Biochemist: The target is the archaeal KEOPS complex Pcc1-like subunit: MAVETTIELDYGSEEEAIAVMEAIEPDNAPYAEAERSGSRLIIRARSSTAGQMLHTMEDLLACVKVAEDAFRATR

The starting antibody Fv, with heavy (HC) and light (LC) chains each numbered sequentially, is: VH: QVQLVESGGGVAQPGRSLRLSCAASGFTFMYSAMHWVRQAPGKGLEWVAGIRQVGDDIYYTDSVKGRFTISRDNSRSTLYLDINSLRAEDTAVYYCARLPKIDYSHALGLWGLGTLVTVSS VL: DIQVTQSPSSLSAFVGDRVTITCRASQGDDDFFNWYQQKPGRAPKLLISSGSYLQRGVPSRFTASGSGTHFTLTISSLQPEDFATYYCQQLYLSYRLAFGGGTKVDIK

Predicted complex (target, then binder):
Amino acid sequence: MAVETTIELDYGSEEEAIAVMEAIEPDNAPYAEAERSGSRLIIRARSSTAGQMLHTMEDLLACVKVAEDAFRATR
Amino acid sequence: QVQLVESGGGVAQPGRSLRLSCAASGFTFMYSAMHWVRQAPGKGLEWVAGIRQVGDDIYYTDSVKGRFTISRDNSRSTLYLDINSLRAEDTAVYYCARLPKIDYSHALGLWGLGTLVTVSS
Amino acid sequence: DIQVTQSPSSLSAFVGDRVTITCRASQGDDDFFNWYQQKPGRAPKLLISSGSYLQRGVPSRFTASGSGTHFTLTISSLQPEDFATYYCQQLYLSYRLAFGGGTKVDIK
């Protein structure tokens, strides 16, 4: 079985999208890929099961939250 | 270079407390989930605790729950383990280890060199 | 906490032998298995992450397979530098990890 998830994040500026991409860009590309176009990020992840995807999405959301908070603190 | 350096180990009596620290460098610490793993002399690896990037999702192995506290200071790129009510069975080398930012496998790709905690009377 | 059963606990083999190490979890839902090598006095080193993804610098004689609750690490042609203890590690439930008991590999 294969599970795929695509997440699109649309920010108010290119600068925020760059900061968030840095936080979520995988250390190991075989499991997920991220692309930025201007202020928009597209993340594509693959896993064998829904439970594996849940683990990955939990990590992703934690990284996104931290990156957004850090960016907003710097303006 | 990317590294993790543990400190704070030493000899302690049962019932006492120690704070272990893990200093991170060469990567953006706040984007990594972190773990502590220990190894008693001559024994296997035992996972102790884990903490997510924000610091409010925390998990412990059953044998240390209620006695150990994992925490992190993202502004100082430092992970902590507060070890309270020490027991003889807590004697081990303690490693900090990093989880990749996005990884469905949750493999521990970066490890420190470890710090030894010895609990003896 | 869950138990991960790793076998054998130790083995001895000649250089060039094919070596197989097995891990079995007590639960087989949506979990991941990773493999580590540890030499005496050193921190563990990640060899293979789940999905049989060999880490940078790890020789291709190391392979992993399995699914559900049954996972194996194979060394196709044992080399002198492969003397070490090997561990599997399972992820279960929200960042909880469990290691197998380890397999000490000695060269005959």

Structural biologist: Every structure here is computed, and every binding outcome is inferred from those structures rather than measured.

Biochemist: What does HC Y104Q do, in CDR-H3?

Structural biologist: It is predicted to be tolerated, with no real change. HC Tyr104 lies against target Tyr31 and Gln52. Glutamine keeps the Tyr31 contact and hydrogen-bonds to target Thr56 and the Arg46 backbone, so polar contacts may make up for the lost ring. The starting design stays.

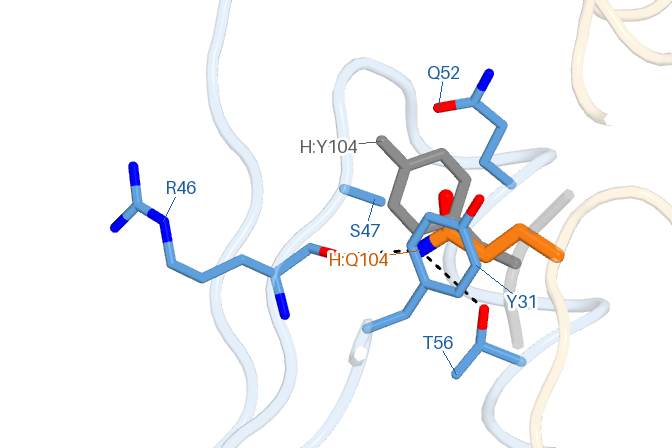
HC Y104Q near target Tyr31, Arg46, Gln52 and Thr56, with the old side chain gray, the new one orange and target residues blue. Throughout, dashed lines are the polar contacts of just the one model drawn; only those that persist from model to model count as bonds in the text.

Biochemist: How about HC H106N + LC F32S?

Structural biologist: The prediction is about level, so neither is kept. HC position 106 only grazes target His55 either way. In CDR-L1, serine gives up the phenylalanine's packing on target Gln52 and His55, while LC Asp30 gains a hydrogen bond to His55. That ring seems dispensable.

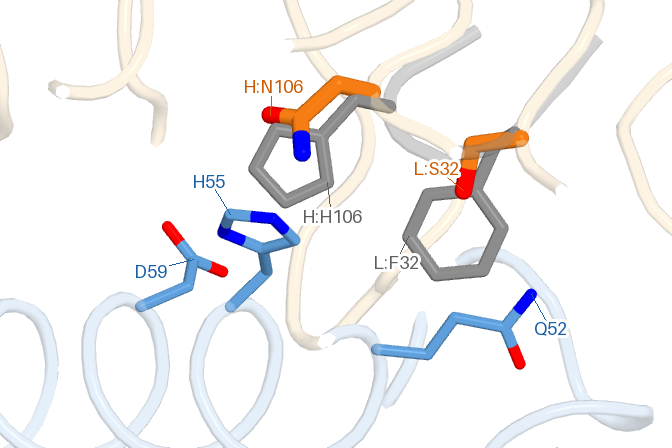
HC H106N + LC F32S near target Gln52, His55 and Asp59.

Biochemist: And HC D103R + LC L93D?

Structural biologist: This candidate comes out behind in the prediction and is dropped. HC Asp103 rests on target Tyr31, and LC Leu93 in CDR-L3 brushes target His55. Both edits change charge, but the new complex cannot be placed reliably, so contacts cannot tell us which is responsible.

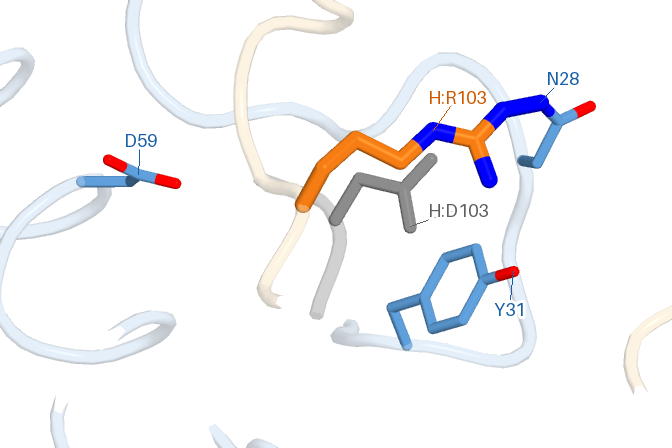
HC D103R near target Asn28, Tyr31 and Asp59.

Biochemist: What happens with HC Y31S + HC R52Q?

Structural biologist: The pair is predicted to be damaging and is discarded. HC Tyr31 in CDR-H1 covers target Ala23, Val66 and Ala67, a nonpolar helical patch that serine hardly reaches. In CDR-H2, neutral glutamine loses the arginine's salt bridge to target Glu58. Either loss could matter.

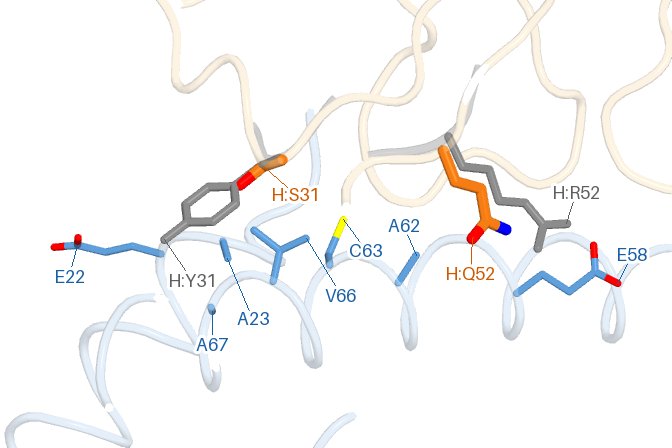
HC Y31S + HC R52Q near target Ala23, Glu58, Val66 and Ala67.

Biochemist: Where does HC T28F + HC P100G land?

Structural biologist: About even in the prediction, and it is not kept. HC position 28 in CDR-H1 skims target Glu22 with either side chain. Glycine loses the proline's packing on target Asp27, and HC Lys101 loses its hydrogen bonds to the target backbone. New contacts from LC Leu93 to target Leu54 and His55 may compensate.

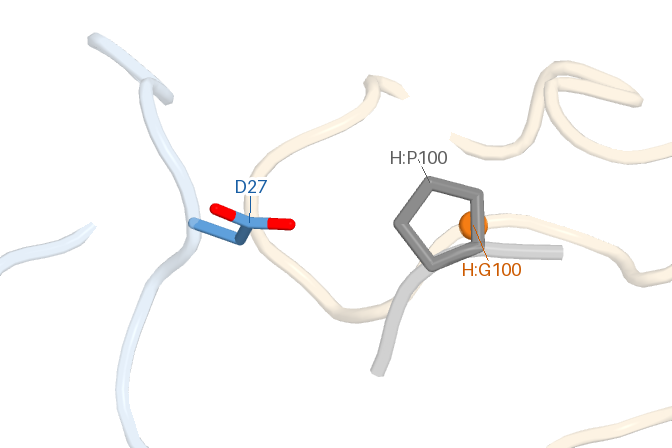
HC P100G near target Asp27.

Biochemist: What about HC Y31V alone?

Structural biologist: It comes out behind in the prediction, so tyrosine stays. Valine touches target Ala23 and Cys63 but no longer Val66 or Ala67. As a lone edit, it suggests that being hydrophobic is insufficient here and that the ring's reach matters.

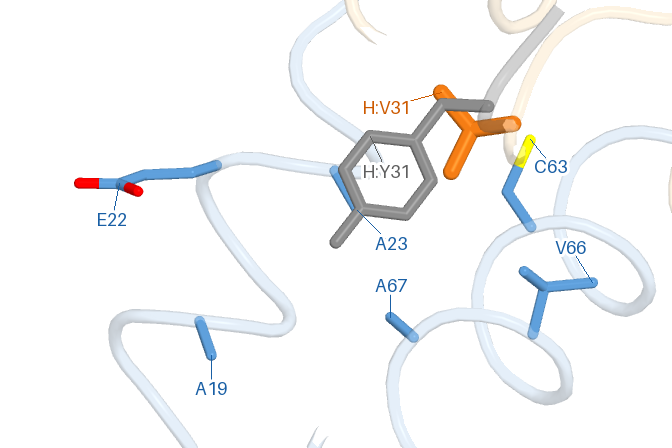
HC Y31V near target Ala23, Cys63, Val66 and Ala67.

Biochemist: And HC Y31I + HC L99Y?

Structural biologist: That is predicted to be severely damaging and is set aside. Isoleucine removes the ring from the same patch, while tyrosine adds bulk in CDR-H3 where leucine just reaches target Asp59. No dependable binding arrangement emerges, so the cause is unresolved.

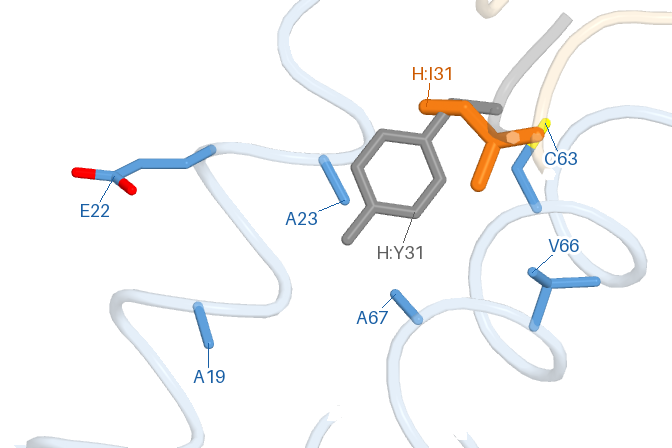
HC Y31I near target Ala23, Cys63, Val66 and Ala67.

Biochemist: How does HC Y31S + LC S94A fare?

Structural biologist: It falls far behind in the prediction and is also dropped. LC Ser94 has only glancing contact with target His55 and Glu58, so the missing tyrosine is the likelier cause. But the new complex is too uncertain to inspect, and the alanine may contribute.

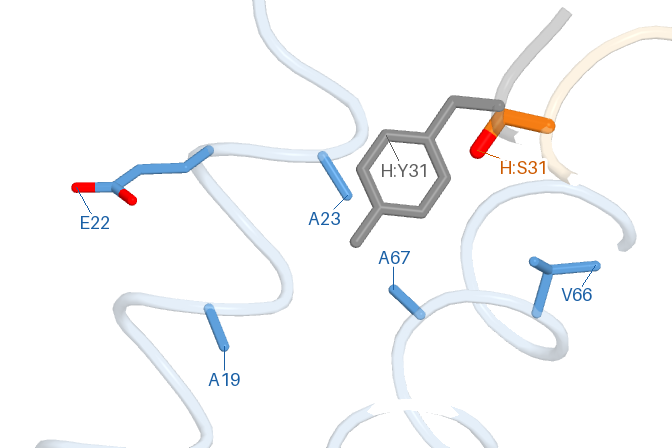
HC Y31S near target Ala23, Val66 and Ala67.

Biochemist: What does HC R98K change?

Structural biologist: Very little: it is predicted to be tolerated, though it is not carried forward. Lysine preserves this CDR-H3 salt bridge to Asp27 in a target loop, so either positive side chain appears to serve.

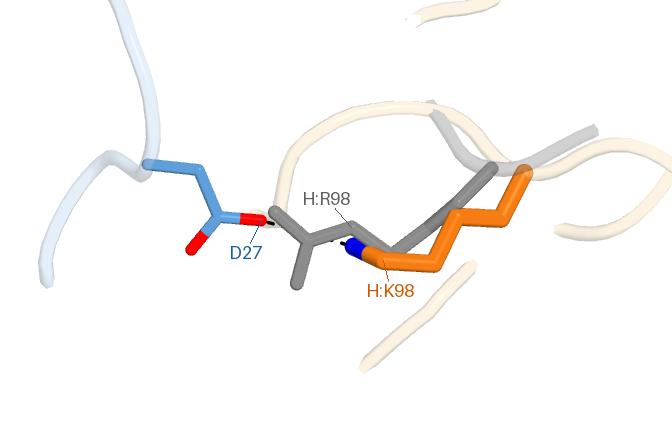
HC R98K near target Asp27.

Biochemist: And HC Y31L + LC Y53D?

Structural biologist: The prediction puts it behind the best design so far, still the starting one. Leucine reaches target Ala23, Cys63 and Val66 but misses Ala67. In CDR-L2, aspartate trades packing on target Pro30 and Tyr31 for a hydrogen bond to that tyrosine. Losing either ring could explain it.

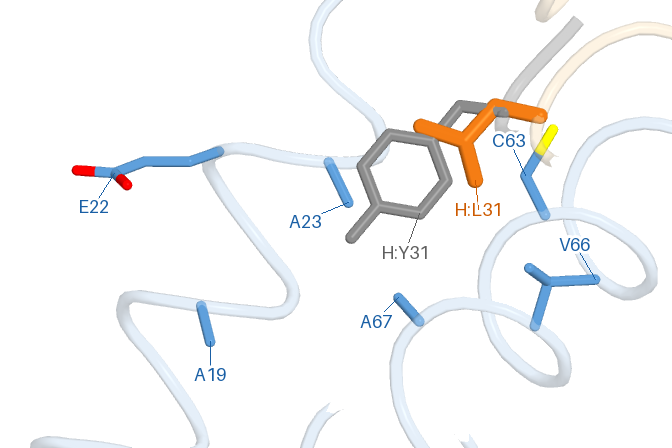
HC Y31L near target Ala23, Cys63, Val66 and Ala67.

Biochemist: What comes of HC H106F + LC F32I + LC Y92T?

Structural biologist: This comes out ahead in the prediction, and all three edits are kept. HC Phe106 presses against target His55 and Thr56, where histidine made only slight contact. LC Ile32 holds target Gln52 but releases His55. LC Thr92 in CDR-L3 hydrogen-bonds through its backbone to His55, whereas the tyrosine had no persistent contact. A snugger fit around this helix is plausible, though no edit can be credited alone.

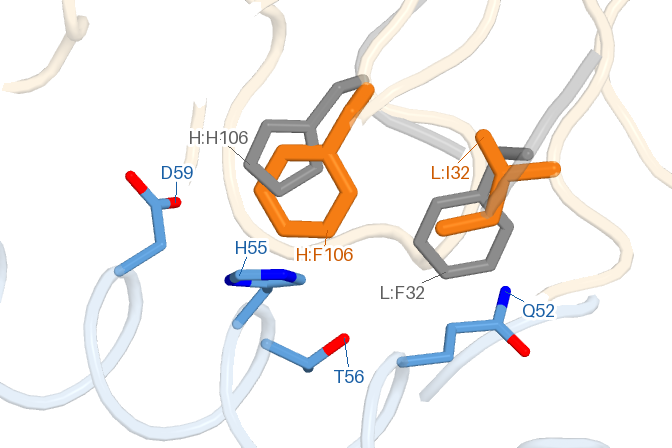
HC H106F + LC F32I near target Gln52, His55, Thr56 and Asp59.

Biochemist: On that design, what about HC D56T + HC S105G?

Structural biologist: Together they are predicted to be advantageous and join the best design so far. HC position 56 in CDR-H2 stays clear of the target, and glycine gives up the serine's contact with target Tyr31. Nearby, HC Tyr104 gains hydrogen bonds to target Ser48 and Gln52, while LC Ser49 and Ser50 lose theirs to target Tyr31. Glycine may let CDR-H3 resettle, but the edited residues' own contacts do not explain the gain.

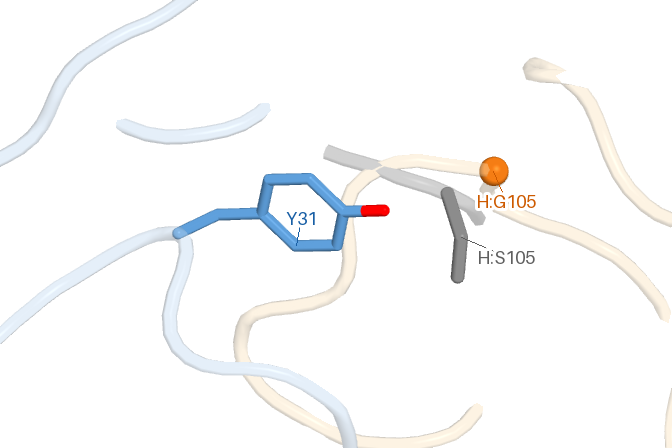
HC S105G near target Tyr31.

Biochemist: How does HC P100Q do?

Structural biologist: It moves ahead in the prediction and is kept. Proline packs against target Asp27, whereas glutamine makes no lasting contact. HC Lys101 now meets target Tyr31 and HC Tyr104 meets Pro30, while HC Ile102 loses contacts. The effect looks indirect, perhaps through loop shape. Removing proline may not be the whole reason, since the earlier glycine candidate only draws level.

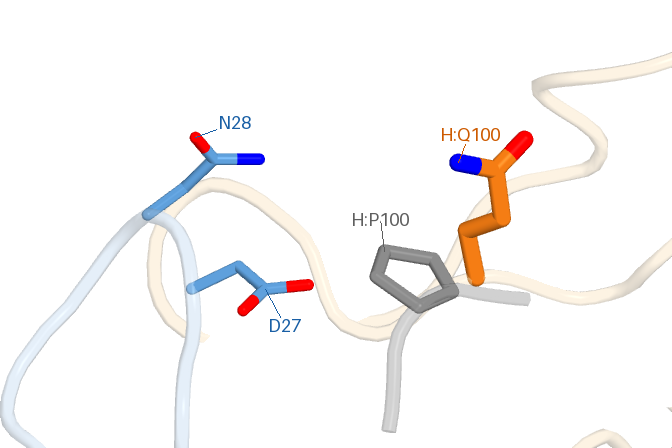
HC P100Q near target Asp27 and Asn28.

Biochemist: And HC K101F + LC D30T?

Structural biologist: The pair is predicted to be advantageous, and both edits stay. HC Phe101 covers target Pro30 as well as the Tyr31 that lysine touches, and an aromatic face suits those rings. LC Thr30 in CDR-L1 keeps contact with target Gly51 but loses the aspartate's hydrogen bonds to Thr49 and His55. Broader packing may outweigh that loss, although the edits are not separated.

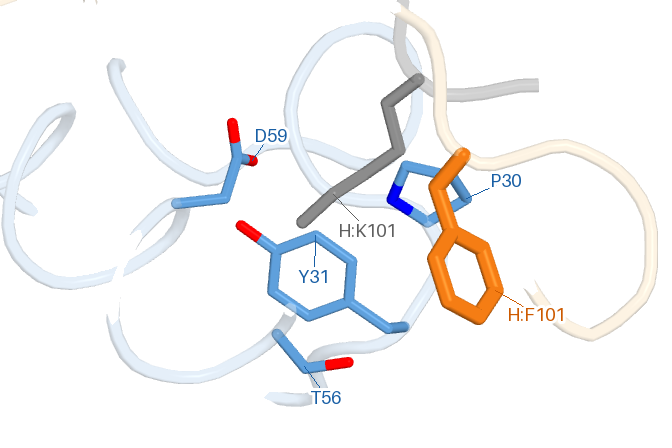
HC K101F near target Pro30, Tyr31, Thr56 and Asp59.

Biochemist: What about HC F101K + LC T30D + LC I32F?

Structural biologist: These reversions come out behind in the prediction and are dropped. HC Lys101 forms a salt bridge with target Asp59 but leaves Pro30. LC Asp30 regains its hydrogen bond to target Thr49, and LC Phe32 returns to His55. Elsewhere, HC Tyr31 loses target Asn28. The added polar contacts apparently do not repay what is lost.

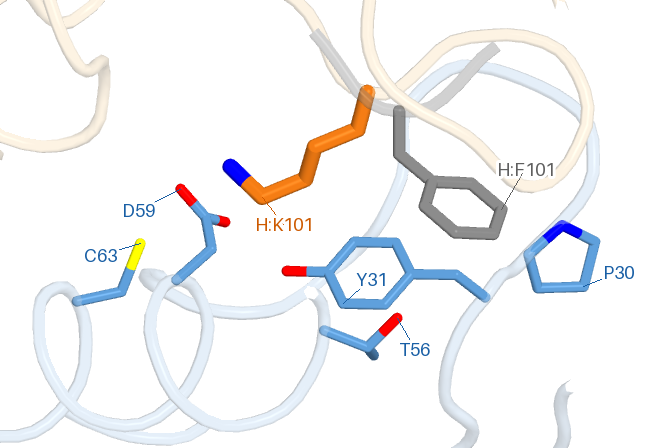
HC F101K near target Pro30, Tyr31 and Asp59.

Biochemist: Which design is best overall?

Structural biologist: The one carrying HC D56T + HC P100Q + HC K101F + HC S105G + HC H106F + LC D30T + LC F32I + LC Y92T. It comes out far ahead of the start in the prediction, with a confidently modelled interface.

Its sequence is: VH: QVQLVESGGGVAQPGRSLRLSCAASGFTFMYSAMHWVRQAPGKGLEWVAGIRQVGTDIYYTDSVKGRFTISRDNSRSTLYLDINSLRAEDTAVYYCARLQFIDYGFALGLWGLGTLVTVSS VL: DIQVTQSPSSLSAFVGDRVTITCRASQGDTDIFNWYQQKPGRAPKLLISSGSYLQRGVPSRFTASGSGTHFTLTISSLQPEDFATYYCQQLTLSYRLAFGGGTKVDIK

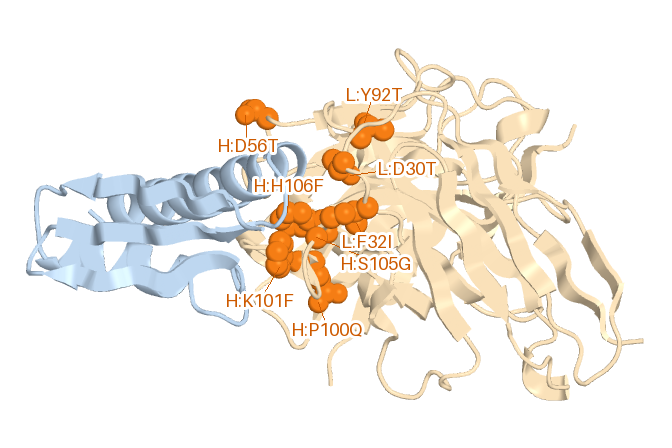
The whole final complex, with the target pale blue, the binder pale orange and side chains that differ from the start as orange spheres.

Biochemist: So what does this target want from a binder?

Structural biologist: The predictions favor broad aromatic packing. The clearest case is HC Tyr31 over target Ala23, Val66 and Ala67. They also favor designs with HC Phe101 against target Pro30 and Tyr31, and HC Phe106 against target Tyr31, His55, Thr56 and Asp59, though both arrive alongside other edits.

Along the target's helix, the favored design pairs positive HC Arg52 with Glu58 and polar HC Gln53 with Asp59, while nonpolar HC Met30 and Val54 cover Val66. Compact or aliphatic side chains at LC Thr30, Ile32, Leu91 and Leu93 line the target from Gly51 to His55, and the LC Thr92 backbone hydrogen-bonds to His55. Within CDR-H3, glutamine is favored over proline at HC position 100 in the improved design.

Above all, the predictions argue against a small or aliphatic residue at HC position 31, since every such candidate falls behind. They also disfavor HC D103R + LC L93D, and caution against assuming that an extra salt bridge or hydrogen bond is worth surrendering aromatic packing.